# Editing a minibinder against an IS110 family transposase

The target is an IS110 family transposase from Gluconobacter.

Target sequence: MSAQTVIGIDVSRDWLDGFCLPEKQRFRFQNSPDGHARLLETLQSMPDDLKVGFEATGGQEWELWRVLIRKGINAVQFPPAQIKAFAFSMGKRAKTDQIDAELIARFMVVRPEA

Starting binder: SILKEILAELFPEHPNLNAAYARSIKRHQEAGASEKAIEAAEDRYRRMFEKLIAAINRVDDLINQ

The predicted pose of the binder on its target:
């Protein structure tokens, strides 16, 4: 059985920065309708059971999430406090005070249901 | 910390708003709902998430002041 593919996405005003596990691949798309469409094309080449996750920051991520859910992608958002608590427990594995795509992806791997 | 304990209680293992939103949109699509009906469902879930995130941020601020 292959490991489940998870993708953490760091959503900012202008960018979607992704980190994929277990492949350890990175990508960047614009946080725009065109960038969302290109992200969807990339995701369509991936296993059907993939999970996508990002931080719930109160706005910049909403359109991405809406698009992903409408396309049937397993996309979830997480409260920043949960990701920060995970980062603290990991010590030097995560860059302190900053949530990035890799941290989100690794957080998703250790959670059985997110 | 007290914040971590509070947040764990607010987001129990089972089921969360993420899953409810996805199921709701899928059900609307399967029922052939209009674009307007789907947008209305999305707007309802957006407001719920906004309120939840705001509440979590307020608790976080209060504990860390």
């Amino acid at each position: 059985m292959s490991a489940q593919t998870v993708i953490g996405i760091d959503v900012s005003r202008d960018w979607l920065d992704g980190f994929c596990l277990p492949e350890k691949q990175r990508f960047r798309f614009q946080n725009s309708p065109d960038g969302h469409a290109r992200l969807l094309e990339t995701l369509q080449s991936m296993p059907d059971d993939l999970k996508v996750g990002f931080e719930a920051t109160g706005g910049q991520e909403w359109e991405l999430w809406r698009v992903l859910i409408r396309k049937g992608i397993n996309a979830v958002q997480f409260p920043p406090a949960q990701i920060k608590a995970f980062a603290f427990s990991m010590g030097k594995r995560a860059k302190t005070d900053q949530i990035d795509a890799e941290l989100i992806a690794r957080f998703m791997v250790v959670r059985p249901e997110a | 910390s007290i914040l971590k304990e509070i947040l764990a209680e607010l987001f129990p293992e089972h089921p969360n708003l993420n899953a409810a939103y996805a199921r709701s949109i899928k059900r609307h699509q399967e029922a052939g709902a209009s674009e307007k009906a789907i947008e209305a469902a999305e707007d309802r879930y957006r407001r719920m998430f906004e309120k939840l995130i705001a509440a979590i941020n307020r608790v976080d601020d209060l504990i860390n002041q």

Every structure and outcome here is computed by a prediction model, and no binding has been measured.

## Variant 1: F11W, E39M, R46N

Problem: How does the starting binder respond to F11W in helix 1, with E39M and R46N in helix 2?

Solution: The modelled interface deteriorates, so the start remains the running best. Binder F11 only grazes target Q82, whereas W11 makes a backbone hydrogen bond with it and reaches A85. N46 still meets target W62, and position 39 stays marginal beside target R70. Binder Y21 loses its contact with W62, which may outweigh the gains.

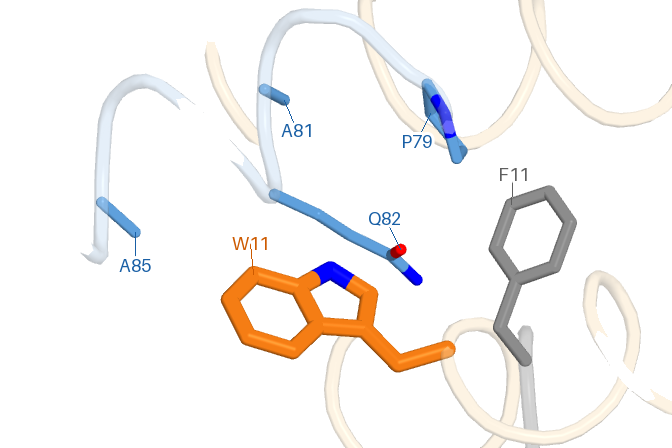
F11W is shown near target Q82 and A85, with the old side chain gray, the new one orange and target residues blue. Here and below, any dashes link polar atoms that lie close in one sampled model; a bond that most other predictions lack is treated as absent in the text.

## Variant 2: F11Y, N18V, A41V, I53L

Problem: What comes of F11Y and N18V in helix 1, plus A41V and I53L in helix 2?

Solution: This set is expected to enhance affinity, and all four edits enter the running best. Y11 lies against target P79, A81 and Q82, where F11 made little contact. V18 gives up a hydrogen bond to the target's Q77 backbone but adds W65 to its V76 contact, plausibly a good match for these nonpolar side chains. L53 keeps target A56 and gains P79, while position 41 has no stable partner.

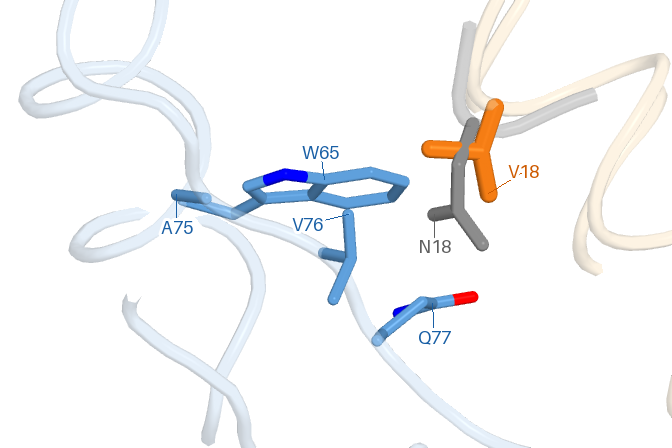
N18V appears beside target W65, A75, V76 and Q77.

## Variant 3: A22R, E42Y, R46H

Problem: What happens when A22R adds charge to helix 1, while E42Y and R46H add rings to helix 2?

Solution: The combination is predicted to be severely damaging and is dropped. The binder cannot be placed reliably, so its new contacts are unknown. In the running best, A22 grazes target I69, R46 rests against target W62, and E42 forms salt bridges with target R66 and R70. Removing that acid is one plausible cause.

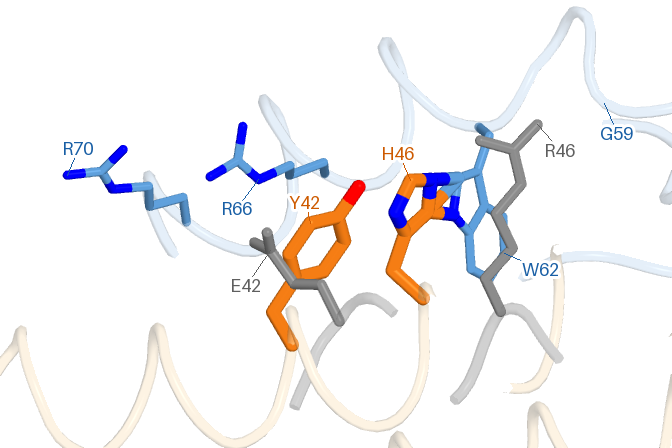
E42Y and R46H are drawn with target W62, R66 and R70.

## Variant 4: H14E, Y21E, E35T

Problem: How do two new acids in helix 1, H14E and Y21E, fare alongside E35T?

Solution: A large reduction in affinity is expected, and the running best stands. No dependable binding geometry emerges. The edits remove H14, which hydrogen-bonds to target Q77; Y21, which covers target W62, W65 and I69; and E35, which pairs with target R70. Burying a charge is costly, so glutamate probably suits the nonpolar patch under Y21 poorly.

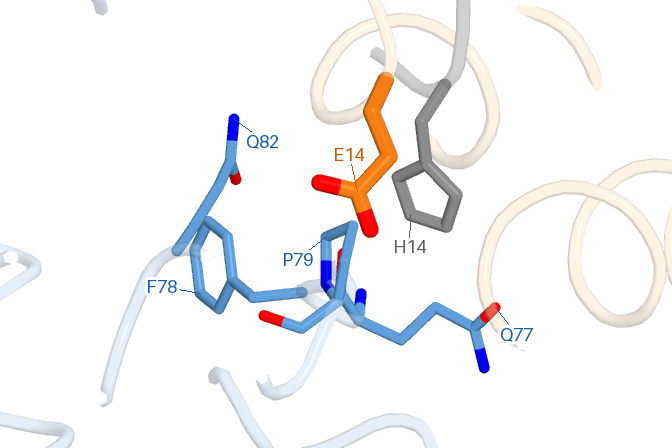
H14E is shown near target Q77 and P79, with the variant laid onto the earlier design's pose.

## Variant 5: Y11F, R46F, F49K, L53Q

Problem: What if Y11F accompanies R46F, F49K and L53Q, which rearrange polarity along helix 2?

Solution: The modelled interface deteriorates sharply, leaving the binder's placement uncertain, and nothing is kept. Beforehand, binder F49 contacts target W62 and W65, and L53 contacts target A56 and P79. Lysine and glutamine likely fit these nonpolar surfaces badly, though the other two edits may contribute.

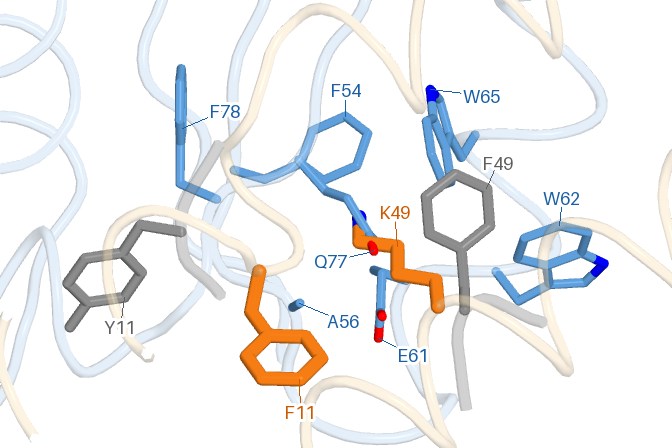
F49K and Y11F are overlaid on the earlier design's pose, with target W62, W65, Q77 and F78.

## Variant 6: Y11K, A22R, I25V, R46Q

Problem: Where do Y11K, A22R and I25V in helix 1 lead when joined by R46Q?

Solution: They are expected to reduce affinity and are discarded. R22 gains a hydrogen bond to the target's A75 backbone, Q46 gains one to target W62, and V25 touches target R70 as well as I69. However, K11 merely brushes target Q82, and binder V18, I56 and D60 lose target V76, P79 and A81, respectively. The new hydrogen bonds apparently do not repay the lost packing.

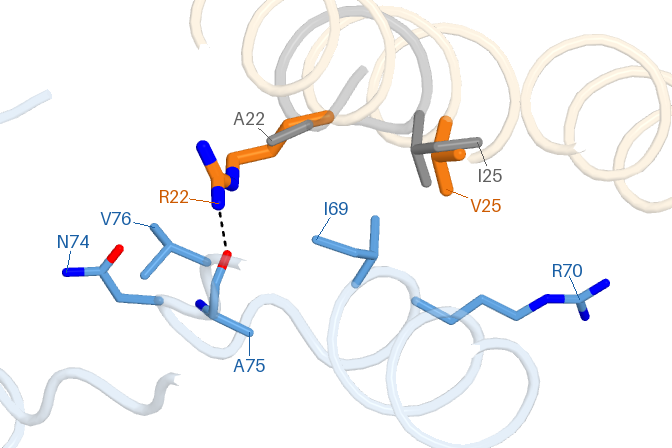
A22R and I25V appear with target I69, R70 and A75.

## Variant 7: Y11I, H14L, E42I, I56V

Problem: How does the binder fare with aliphatic replacements on both helices: Y11I, H14L, E42I and I56V?

Solution: Heavy damage is predicted, with no trustworthy arrangement of the complex, so the running best holds. Leucine cannot reproduce H14's hydrogen bond to target Q77, nor can isoleucine replace E42's salt bridges to target R66 and R70. Extra hydrophobicity seems a poor substitute for matched polar partners.

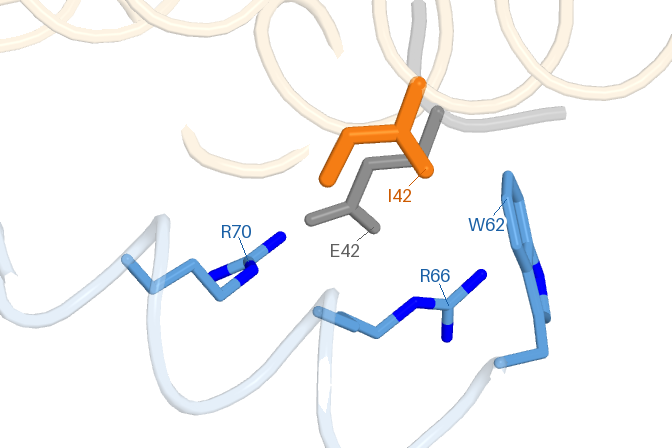
E42I is drawn beside target W62, R66 and R70.

## Variant 8: Y21F, I25V, E39D, E42Y

Problem: What is the effect of trimming side chains with Y21F, I25V and E39D while introducing E42Y?

Solution: Predicted affinity falls steeply, and the edits are set aside. The new contacts cannot be read with confidence. Losing E42's pairing with the target arginines is again a suspect, but binder Y21 and I25 both lean on target I69, and trimming them may matter too.

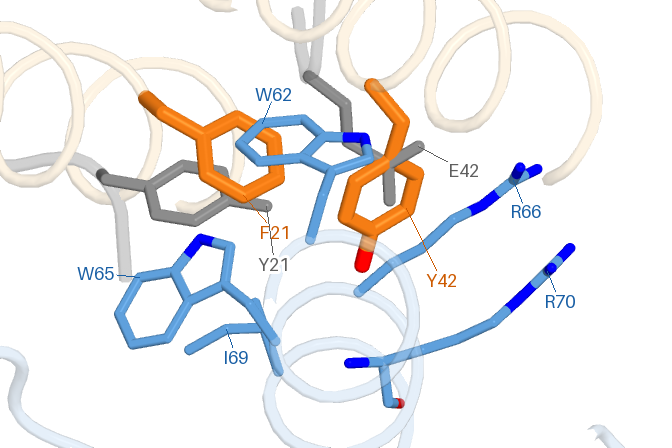
E42Y and Y21F are shown with target W62, W65, R66, I69 and R70.

## Variant 9: Y11E, A22D, Y45L

Problem: What follows when Y11E and A22D make helix 1 more acidic, and Y45L alters helix 2?

Solution: The variant is predicted to be strongly damaging and is not retained. Its binding geometry is unresolved. Glutamate removes the ring that covered target P79, A81 and Q82, and D22 could put a charge beside the target's nonpolar I69. Binder Y45 only skims target W62 before the edit.

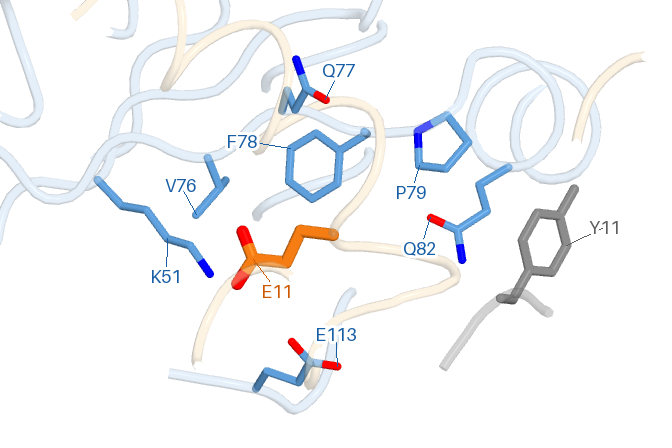
Y11E is superimposed on the earlier design's pose, with target Q77, P79 and Q82.

## Variant 10: Y11F, V18N

Problem: What happens if Y11F and V18N return helix 1 to its starting sequence?

Solution: The modelled interface deteriorates, so Y11 and V18 stay. N18 keeps target W65 and V76 and regains its bond to the Q77 backbone. But F11 has no lasting target contact, and binder H14 loses its hydrogen bond to Q77. This supports Y11 and V18 as a pair without separating their contributions.

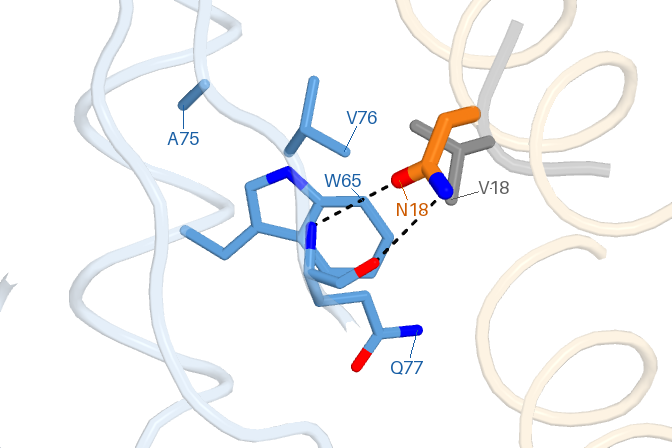
V18N appears next to target W65, V76 and Q77.

## Variant 11: Y11F, E13Y, V18S

Problem: How does helix 1 respond to Y11F, E13Y and V18S together?

Solution: Reduced affinity is expected, and the running best is unchanged. Here F11 preserves tyrosine's contacts with target P79, A81 and Q82, so the hydroxyl is not essential for them. Position 13 stays disengaged. S18 retains target W65 but loses V76, and binder H14 again loses its bond to target Q77; either loss could contribute.

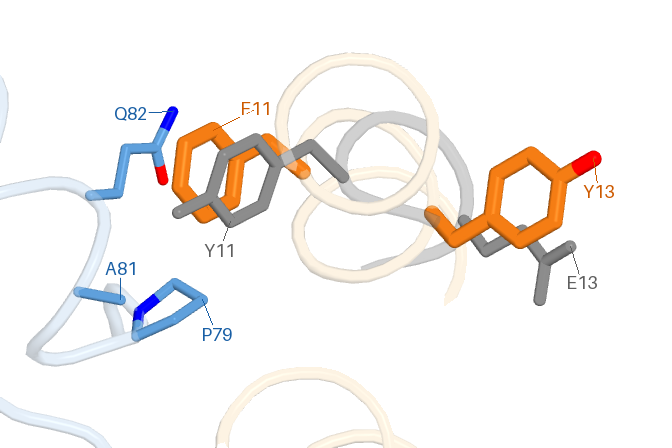
Y11F and E13Y are drawn with target P79, A81 and Q82.

## Variant 12: V18I, I25W, R46Q

Problem: What does added bulk in helix 1, through V18I and I25W, do in combination with R46Q?

Solution: The modelled interface deteriorates greatly, and the edits are dropped. No reliable complex is available to explain why. Binder V18 already sits against target W65 and V76, and I25 against target I69, so larger residues may crowd these sites. R46Q also changes a partner of target W62.

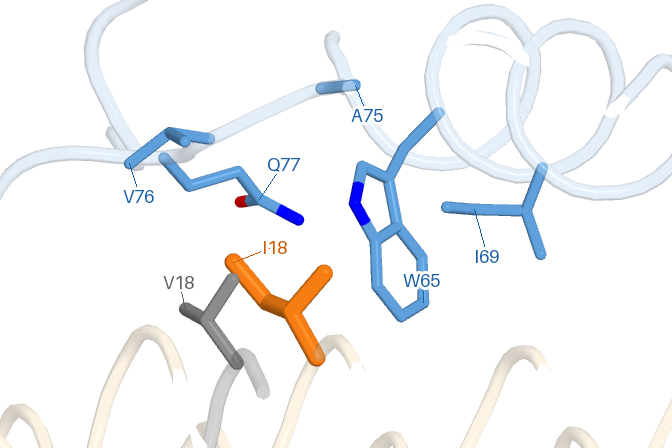
V18I is shown among target W65, I69 and V76.

## Variant 13: E35W, I56L

Problem: How do E35W and I56L, far apart on helix 2, affect the design?

Solution: The pair is predicted to be damaging and is left behind. L56 touches target P79 just as I56 does, whereas W35 forfeits the salt bridge to target R70 and finds no stable replacement. The lost charge pair is the more visible explanation.

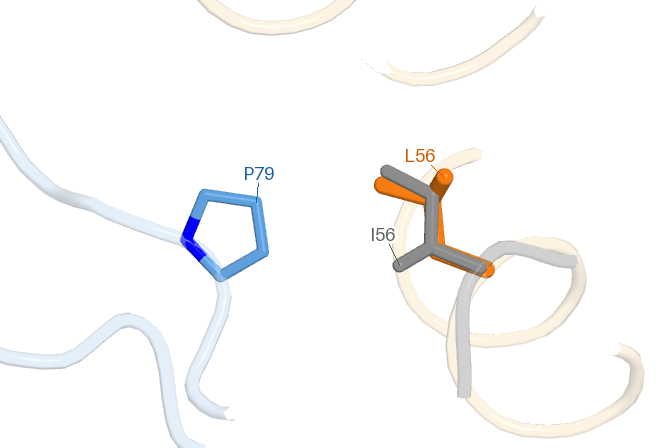
I56L appears beside target P79.

## Variant 14: P15S, F49Y, N64Q

Problem: What results from P15S in helix 1, with F49Y and N64Q in helix 2?

Solution: The modelled interface improves, making this the running best. Y49 keeps target W62 and trades W65 for hydrogen bonds to target E61 and Q77. Positions 15 and 64 have no persistent target contacts. Elsewhere, binder H14, A22 and I38 gain target A56, I69 and R70, respectively, while Y11 loses target A81 and Q82 and V18 loses target V76. The new hydroxyl may help, but its effect is not isolated.

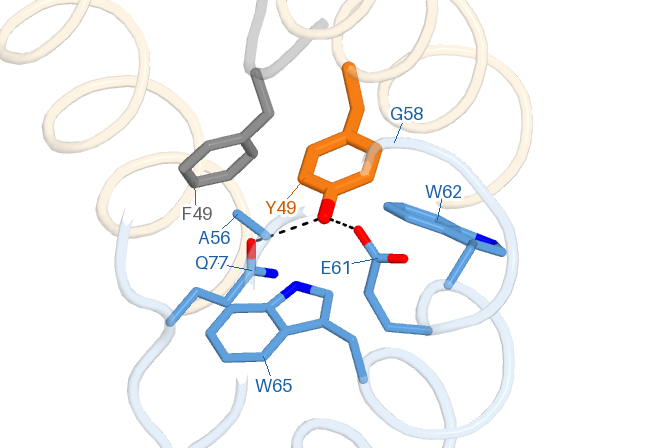
F49Y is drawn with target E61, W62, W65 and Q77.

## Variant 15: A19P, Y49F

Problem: What if A19P places proline in helix 1 while Y49F removes that hydroxyl?

Solution: The edits are predicted to be advantageous, and both join the running best. F49 gives up the hydrogen bonds and again rests on target W62 and W65. Binder Y11 recovers target Q82, V18 recovers target V76, and I25 gains target R70. The recent gains at binder H14 and I38 disappear, as does a salt bridge from R46 to target E63. Position 19 makes no stable target contact, so any benefit from proline is presumably indirect, perhaps through backbone shape.

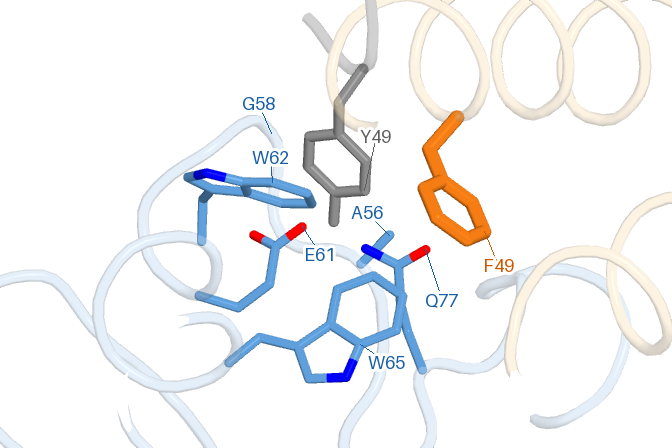
Y49F is shown with target E61, W62, W65 and Q77.

## Variant 16: V18A, R46N, F49Y

Problem: How does F49Y fare alongside the shorter side chains of V18A and R46N?

Solution: This combination is expected to reduce affinity greatly and is not kept. A18 loses target V76 and only brushes W65 and A75. N46 still meets target W62, but Y49 contacts only target W65, without its earlier hydrogen bonds. Binder H14 also loses its bond to target Q77. What tyrosine offers at position 49 seems to depend on its neighbors.

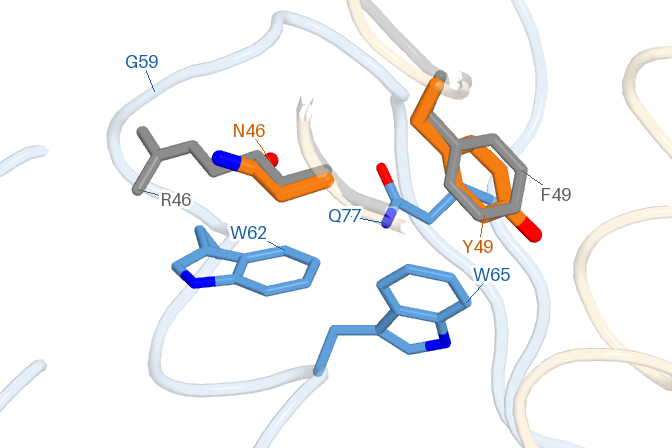
F49Y and R46N appear with target G59, W62, W65 and Q77.

## The final design and what the target wants

Variant 15 is the overall best, with a modelled interface that is confidently placed and greatly improved over the start. It carries F11Y, P15S, N18V, A19P, A41V, I53L and N64Q.

Final binder: SILKEILAELYPEHSNLVPAYARSIKRHQEAGASEKAIEAVEDRYRRMFEKLLAAINRVDDLIQQ

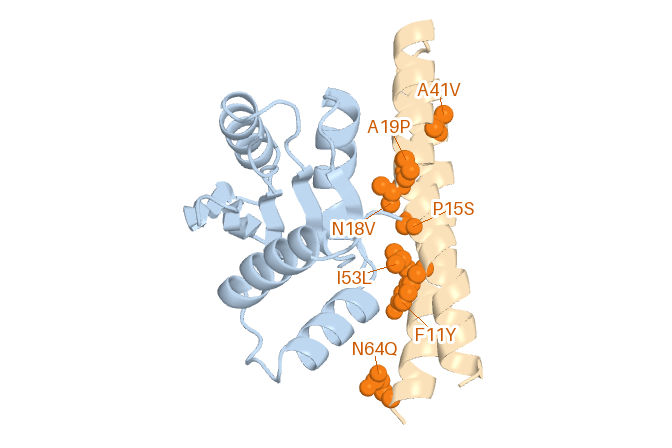
The whole final complex shows the target in pale blue, the binder in pale orange and side chains that differ from the start as orange spheres.

The predictions favor a nonpolar center, with aromatic binder Y21 and F49 against target W62 and W65, compact V18 against target W65 and V76, and aliphatic I25 over target I69. Tyrosine can also serve at position 49 in some settings. Target P79 is best surrounded by the binder's Y11 and H14 rings and its aliphatic L53 and I56.

Around this center, they favor matched polar partners: binder H14 bonding to target Q77, Q29 to the target's R70 backbone, and acids at 35, 42 and 60 facing target R70, R66 and K84. Arginine is preferred at 46, alongside target W62.

They disfavor removing the acid at 35 or 42, putting charges on the nonpolar patches, and shrinking or enlarging V18. Extra hydrogen bonds offer no assured gain when packing is lost. Because every variant combines edits, each of these preferences remains an inference.